Nanobody variants against thymidylate kinase

Target, thymidylate kinase: MSSGTGLFVTFEGGEGAGKSTQIRRLAESLRANGYDVLLTREPGGSSGAEAVRHVLLSGAAEAFGTRMEAILFAAARNDHVEEVIRPALAAQTVVLCDRFMDSSRVYQGVTGNLEAEFIETLQRVAVNGIVPDCTLILDLPATAGLERARRRGATADLGPDRYEKEELQTHEKRREAFLDIAAREPERCHVIDAMQAEETIATAIFAVVEHHLLPRETPTTAAGDAENRAEAAHE

Starting nanobody, numbered sequentially along the chain: QLQLVESGGGLVQAGGSMRLSCAASRNIGNLVVGWHRQAPGKQRELVAKIFNEDTSYADSVKGRFTISRDNTKNTVYLQMNSLKVEDTAVYYCAAYLQQLQEEYWGQGTQVTVSS

This is the structural model for those sequences.
Amino acid sequence: MSSGTGLFVTFEGGEGAGKSTQIRRLAESLRANGYDVLLTREPGGSSGAEAVRHVLLSGAAEAFGTRMEAILFAAARNDHVEEVIRPALAAQTVVLCDRFMDSSRVYQGVTGNLEAEFIETLQRVAVNGIVPDCTLILDLPATAGLERARRRGATADLGPDRYEKEELQTHEKRREAFLDIAAREPERCHVIDAMQAEETIATAIFAVVEHHLLPRETPTTAAGDAENRAEAAHE
Amino acid sequence: QLQLVESGGGLVQAGGSMRLSCAASRNIGNLVVGWHRQAPGKQRELVAKIFNEDTSYADSVKGRFTISRDNTKNTVYLQMNSLKVEDTAVYYCAAYLQQLQEEYWGQGTQVTVSS
């Protein structure tokens, strides 16, 4: 039994970064190493958060502006935290979450043009003391991300010279905003080069997450300190 | 949740024109909306897309097709001119919601260009 709570890992990044693929790969690797793992995503993951997701998908929040949207994302996040994430962490589960508070900082804050203090206040209330232990920011140039997202989806590949100018500018702003967050919070945030092969990315992610796990698995610190003090006393 | 309904397809002679409509069940102003087509035995391909004021087109339709929108009607249009037999396909409207990472597809409308 580990000596503490579980580990809260979030995945962030722009469109086409490969978050869902890497979350699945990480879950498989952690489970193979004996960890209990919960996969979740935002907005959603709890019954209340799914209800709010439905409202966001309806477009109703858009009619009332970006502040309402930000509050709805925060409300979904709070329900998700209290009903799903907090209990899972208390049960010593590794929680892997596709998007969390940093997505609101980027999407509602930076590209939604809301005041940073307002967004930070919303996130503080929403997370209610639950902050990710580790945030993986999957980074790639906006053009590459748009191409990869478009190959799979509704707006499939028209080639690089076909990007909407406003869409590209927005994706570049979001990319920069995620990197700025990582620069300000280097203990929590880890930037991963998403231009690499899937297996290379997965290996890098596992190494980062494993580093966050090692101090949490056993209370070996007291035993190690005793051994060190005995050696020092001998000297 | 988001519903997309295509209309305006049918039979047209080569060289003719046709206008497709895609009616959305919600406001479309912040969506990326595209028209795709799938000819028999072929992969589905994007032919045109619109986001805000930006439009883009596949090479095979550039200069002949025009995508536009009317936000007051929550509708996106595809004006197809100088139609060719190879434009024969089922045409689908599709939309993408970026942060929520959701995509939606209509059921399609048949366009048949006769020689």

All structures and binding outcomes here were computed predictions, and none was measured experimentally.

The first mutant, N30->R, sent computed binding up sharply. In the binder's CDR1, N30 had rested against target E62. Arginine kept that contact and added a salt bridge to target E69, so a long, positive side chain appeared to suit this acidic patch. The mutant became the working design.

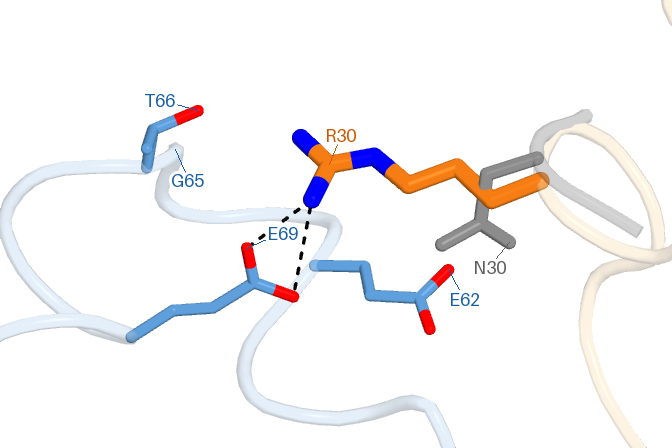
N30->R near target E62 and E69, with the old side chain in gray, the new one in orange and target residues in blue. These views use one predicted model apiece and draw its polar contacts as dashes; the discussion ignores those that don't recur across predictions.

With K49->Y + D54->Y in CDR2, computed binding went up. Binder K49 had formed a salt bridge with target E167, whereas Y49 hydrogen bonded to it and lay against target R150 and Y163. Binder D54 had sat near the like charges of target E164 and E166, while Y54 packed along both and E167, with a hydrogen bond to E166. Broader packing and less repulsion may both have helped, and the pair was carried forward.

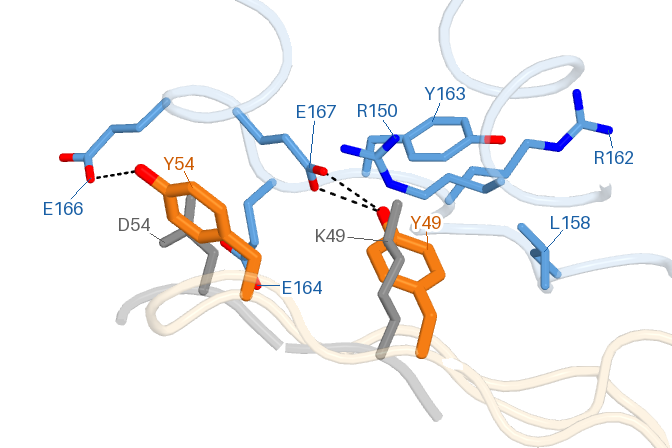
K49->Y + D54->Y among target R150, Y163, E164, E166 and E167.

Q98->E + Q101->E in CDR3 raised computed binding. Binder Q98 had hydrogen bonded to target R174, and E98 formed salt bridges with target R150 and R174 plus a hydrogen bond to H171. Binder Q101 had hydrogen bonded to target K19, D98 and R99, and E101 formed salt bridges with K19 and R99. The new charge pairs presumably outweighed repulsion from the nearby target acids E15 and D98. Both substitutions joined the working design.

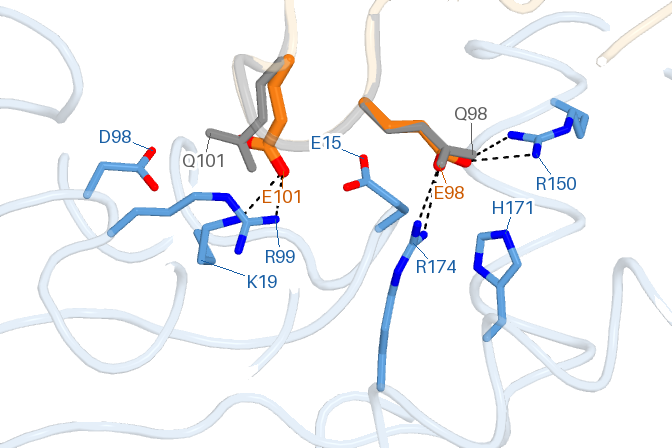
Q98->E + Q101->E with target E15, K19, R99, R150 and R174.

Computed binding fell steeply with Y96->P + Q99->H in CDR3. Binder Y96 had hydrogen bonded to target E15 and leaned on R152, while binder Q99 had lain against target F73 and Y107 and hydrogen bonded to Q108. The mutant could not be placed reliably on the target, so its contacts were unknown. Proline may have distorted the loop, or histidine may have fitted poorly. Neither was kept.

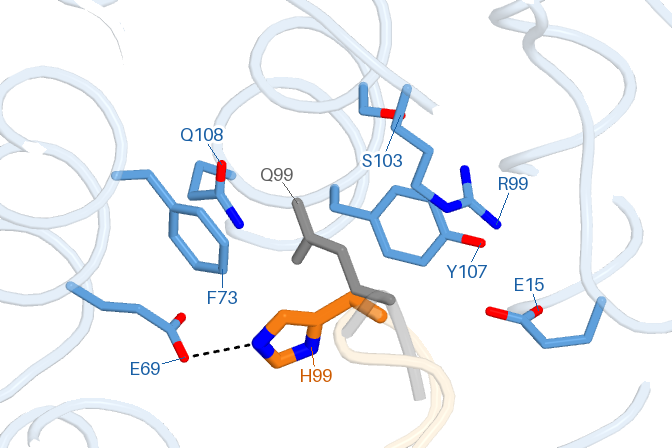
Q99->H with target F73, R99, Y107 and Q108.

Y49->K + Q99->D brought computed binding far down. Binder K49 traded the tyrosine's packing for hydrogen bonds to the backbone of target T155 and A156, and put a positive charge near target R150. Binder D99, shorter than glutamine and charged, held no stable contact, and the nanobody shifted on the target. Either substitution could have contributed, and the working design stayed as it was.

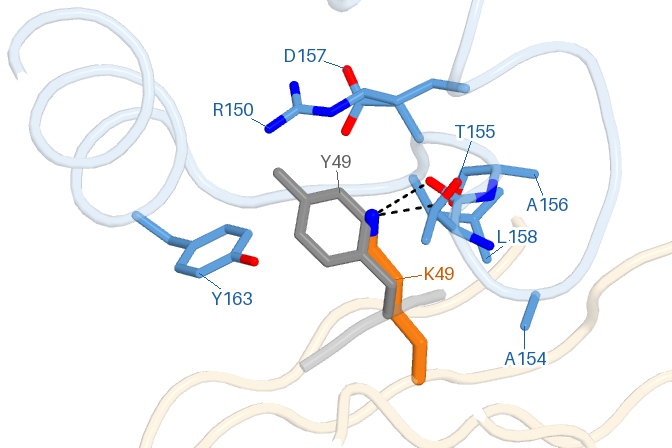
Y49->K near target R150, T155, A156 and Y163.

Y54->N + E101->S left computed binding about level. Binder N54 still touched target E164 and E167 but no longer E166. Binder S101 lost the salt bridges to target K19 and R99 and found no lasting partner. This suggested that neither the ring at 54 nor the charge at 101 was essential, although neither was tested alone. The working design retained Y54 and E101.

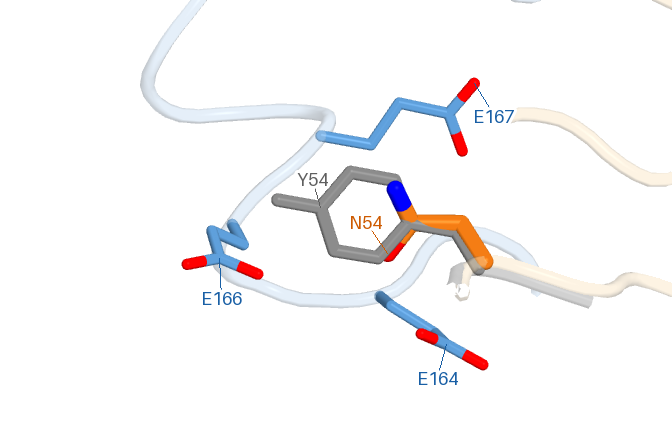
Y54->N beside target E164, E166 and E167.

The single substitution Y57->F in CDR2 made no appreciable difference to computed binding. Binder Y57 had only grazed target D157 and L158, and phenylalanine brushed the same residues and R162. The hydroxyl seemed to matter little at this edge of the interface, and the substitution was not adopted.

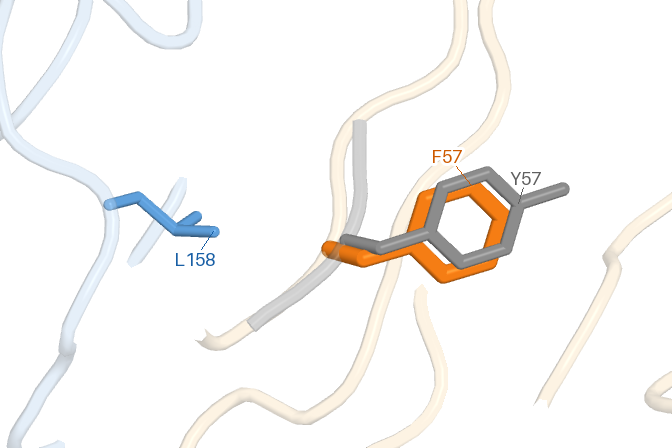
Y57->F next to target L158.

For Y96->S + E98->Y, computed binding dropped a long way. Binder S96 hydrogen bonded to target R152 but lost the ring's contacts with E15. Binder Y98 lay against target E15, L146 and H171 and hydrogen bonded to R150 and E167, but the salt bridges to R150 and R174 were gone. The new neutral contacts apparently could not replace what the two positions had given up, and the mutant was set aside.

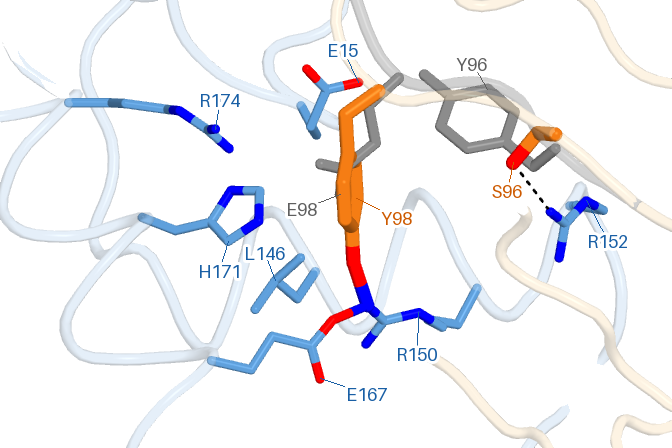
Y96->S + E98->Y among target E15, R150, R152, H171 and R174.

Computed binding held roughly steady with Y57->W + Y96->E. Binder W57 stayed peripheral, just reaching target L158. Binder E96 lost the hydrogen bond to target E15 and sat near its negative charge, but it stayed against target R152 and gained a salt bridge there. These effects may have balanced, which implied that position 96 did not strictly need a ring. The working design was unchanged.

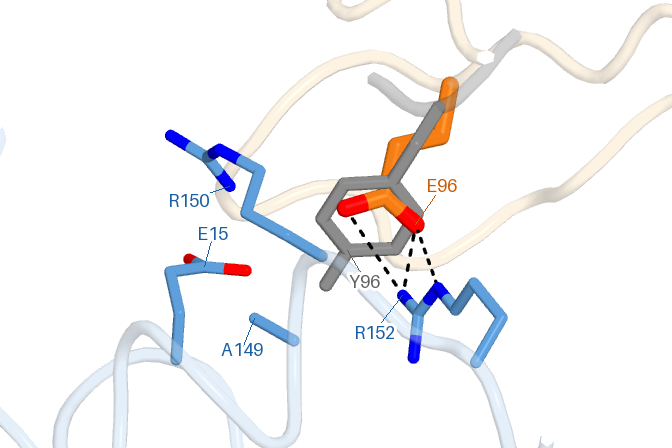
Y96->E with target E15 and R152.

E53->N + Y57->W, both in CDR2, gave much the same computed binding as the working design. Binder residue 53 made only glancing contact with target E164 as either glutamate or asparagine, and binder W57 skimmed target D157, L158 and R162. Both positions were probably too loosely engaged for these substitutions to count, and neither was carried forward.

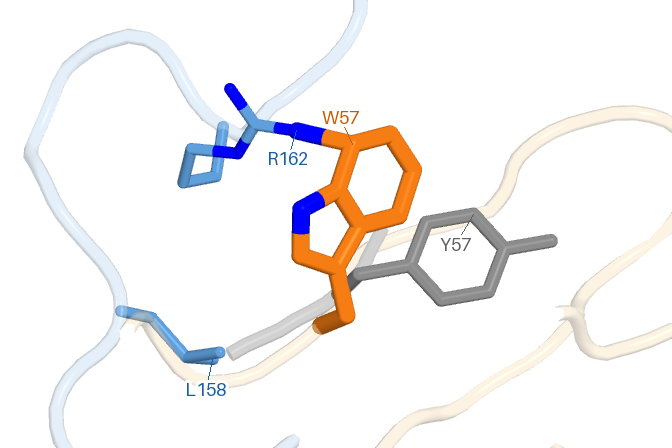
Y57->W near target L158 and R162.

L97->K + E98->R in CDR3 caused a large fall in computed binding. Binder L97 had made a hydrophobic contact with target L57, and binder E98 had paired with target R150 and R174. No dependable bound arrangement emerged for the mutant. An arginine facing two arginines would be expected to repel, and lysine is a poor partner for leucine, but the two effects were not separated. Both substitutions were discarded.

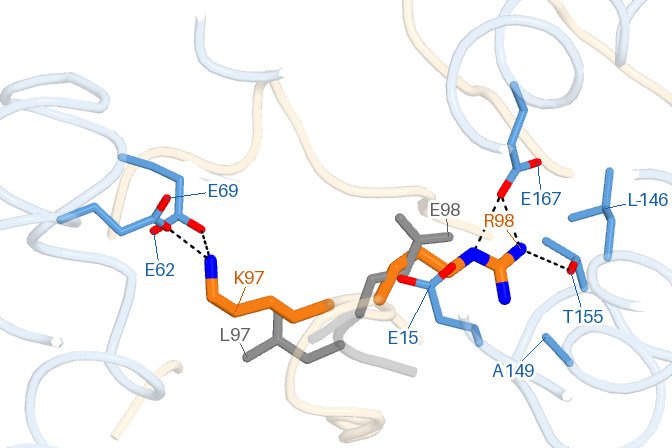
L97->K + E98->R with target E15, E62, E69 and E167.

With Y96->L + E98->Q, computed binding went down heavily. Binder L96 lost the contacts with target E15 and scarcely reached A149 and R152. Binder Q98 hydrogen bonded to target H171 and R174 but could form no salt bridges. Since the earlier step away from Q98 had brought a more moderate gain, the loosened contact at 96 plausibly added to this loss. The working design kept Y96 and E98.

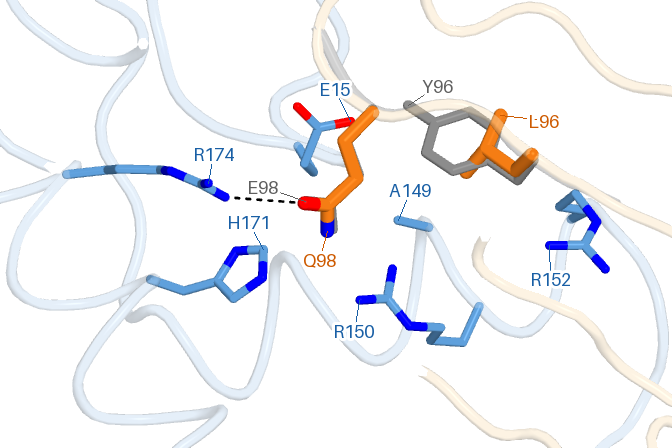
Y96->L + E98->Q among target E15, A149, R152, H171 and R174.

R30->S + Y49->E lowered computed binding. Binder S30 hydrogen bonded to target E62 but lacked the salt bridge to E69. Binder E49 gained salt bridges with target R150 and R162 while giving up the tyrosine's contacts with Y163 and E167. Losing R30 was a likely cause, given its effect alone, and the share of E49 remained unclear. The pair was not taken up.

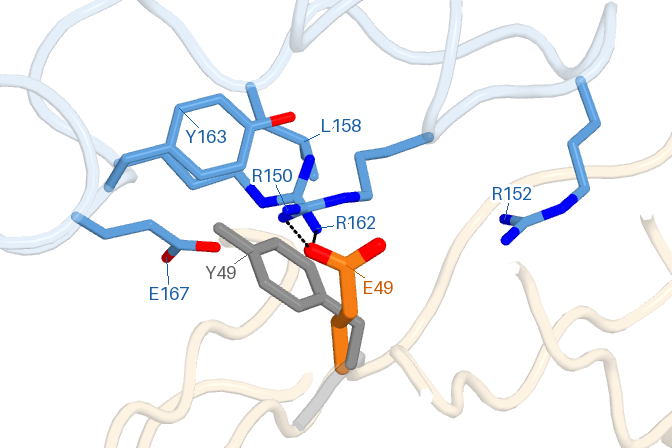
Y49->E near target R150, R162, Y163 and E167.

Computed binding was far lower for R26->S + A58->R. In CDR1, binder R26 had formed a salt bridge with target E62, hydrogen bonded to the backbone of L57 and rested on S58, whereas serine kept only a faint touch on S58. In CDR2, binder residue 58 hardly met the target as either alanine or arginine. Binder framework residue L46 also lost contacts with target R151, T155 and A156. The missing R26 interactions offered one explanation and disturbance by the bulky R58 another. Neither substitution was retained.

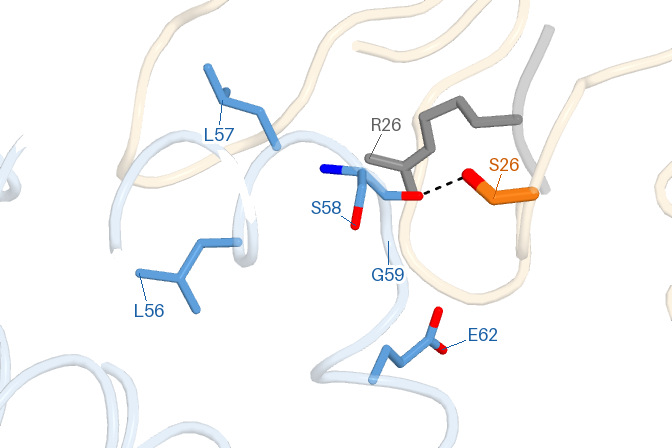
R26->S beside target L57, S58 and E62.

The best design overall carried N30->R + K49->Y + D54->Y + Q98->E + Q101->E, and its computed binding was far above that of the starting nanobody.

Final sequence: QLQLVESGGGLVQAGGSMRLSCAASRNIGRLVVGWHRQAPGKQRELVAYIFNEYTSYADSVKGRFTISRDNTKNTVYLQMNSLKVEDTAVYYCAAYLEQLEEEYWGQGTQVTVSS

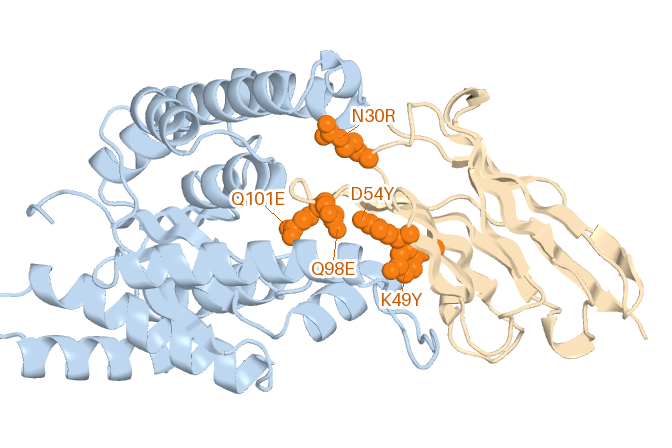
The whole final complex, with the target in pale blue, the binder in pale orange and side chains that differ from the start as orange spheres.

The predictions favored long, positive side chains in the binder's CDR1, facing target E62 and E69. R30 was the only gain shown by a single substitution, and the support for R26 came from a pair. In CDR3 they favored an acid at 98 between target R150 and R174, glutamine at 99 against target F73, Y107 and Q108, and a side chain at 96 that packed against target R152, as tyrosine and glutamate did. Binder L97 and L100 supplied hydrophobic contacts, and binder E102 and E103 paired with target R53 and R152, though of these four only L97 was varied. In CDR2 the predictions favored tyrosine at 49 together with a neutral residue at 54, beside the target's cluster of glutamates.

Binder positions 53, 57 and 101 tolerated the alternatives tried. The changes to avoid, all judged from paired substitutions, were shortening the CDR1 arginines, removing or reversing the charge at 98, replacing Q99 with histidine or aspartate, and putting proline, serine or leucine at 96. Introducing a charged residue at 49, 58 or 97 also went with lower computed binding.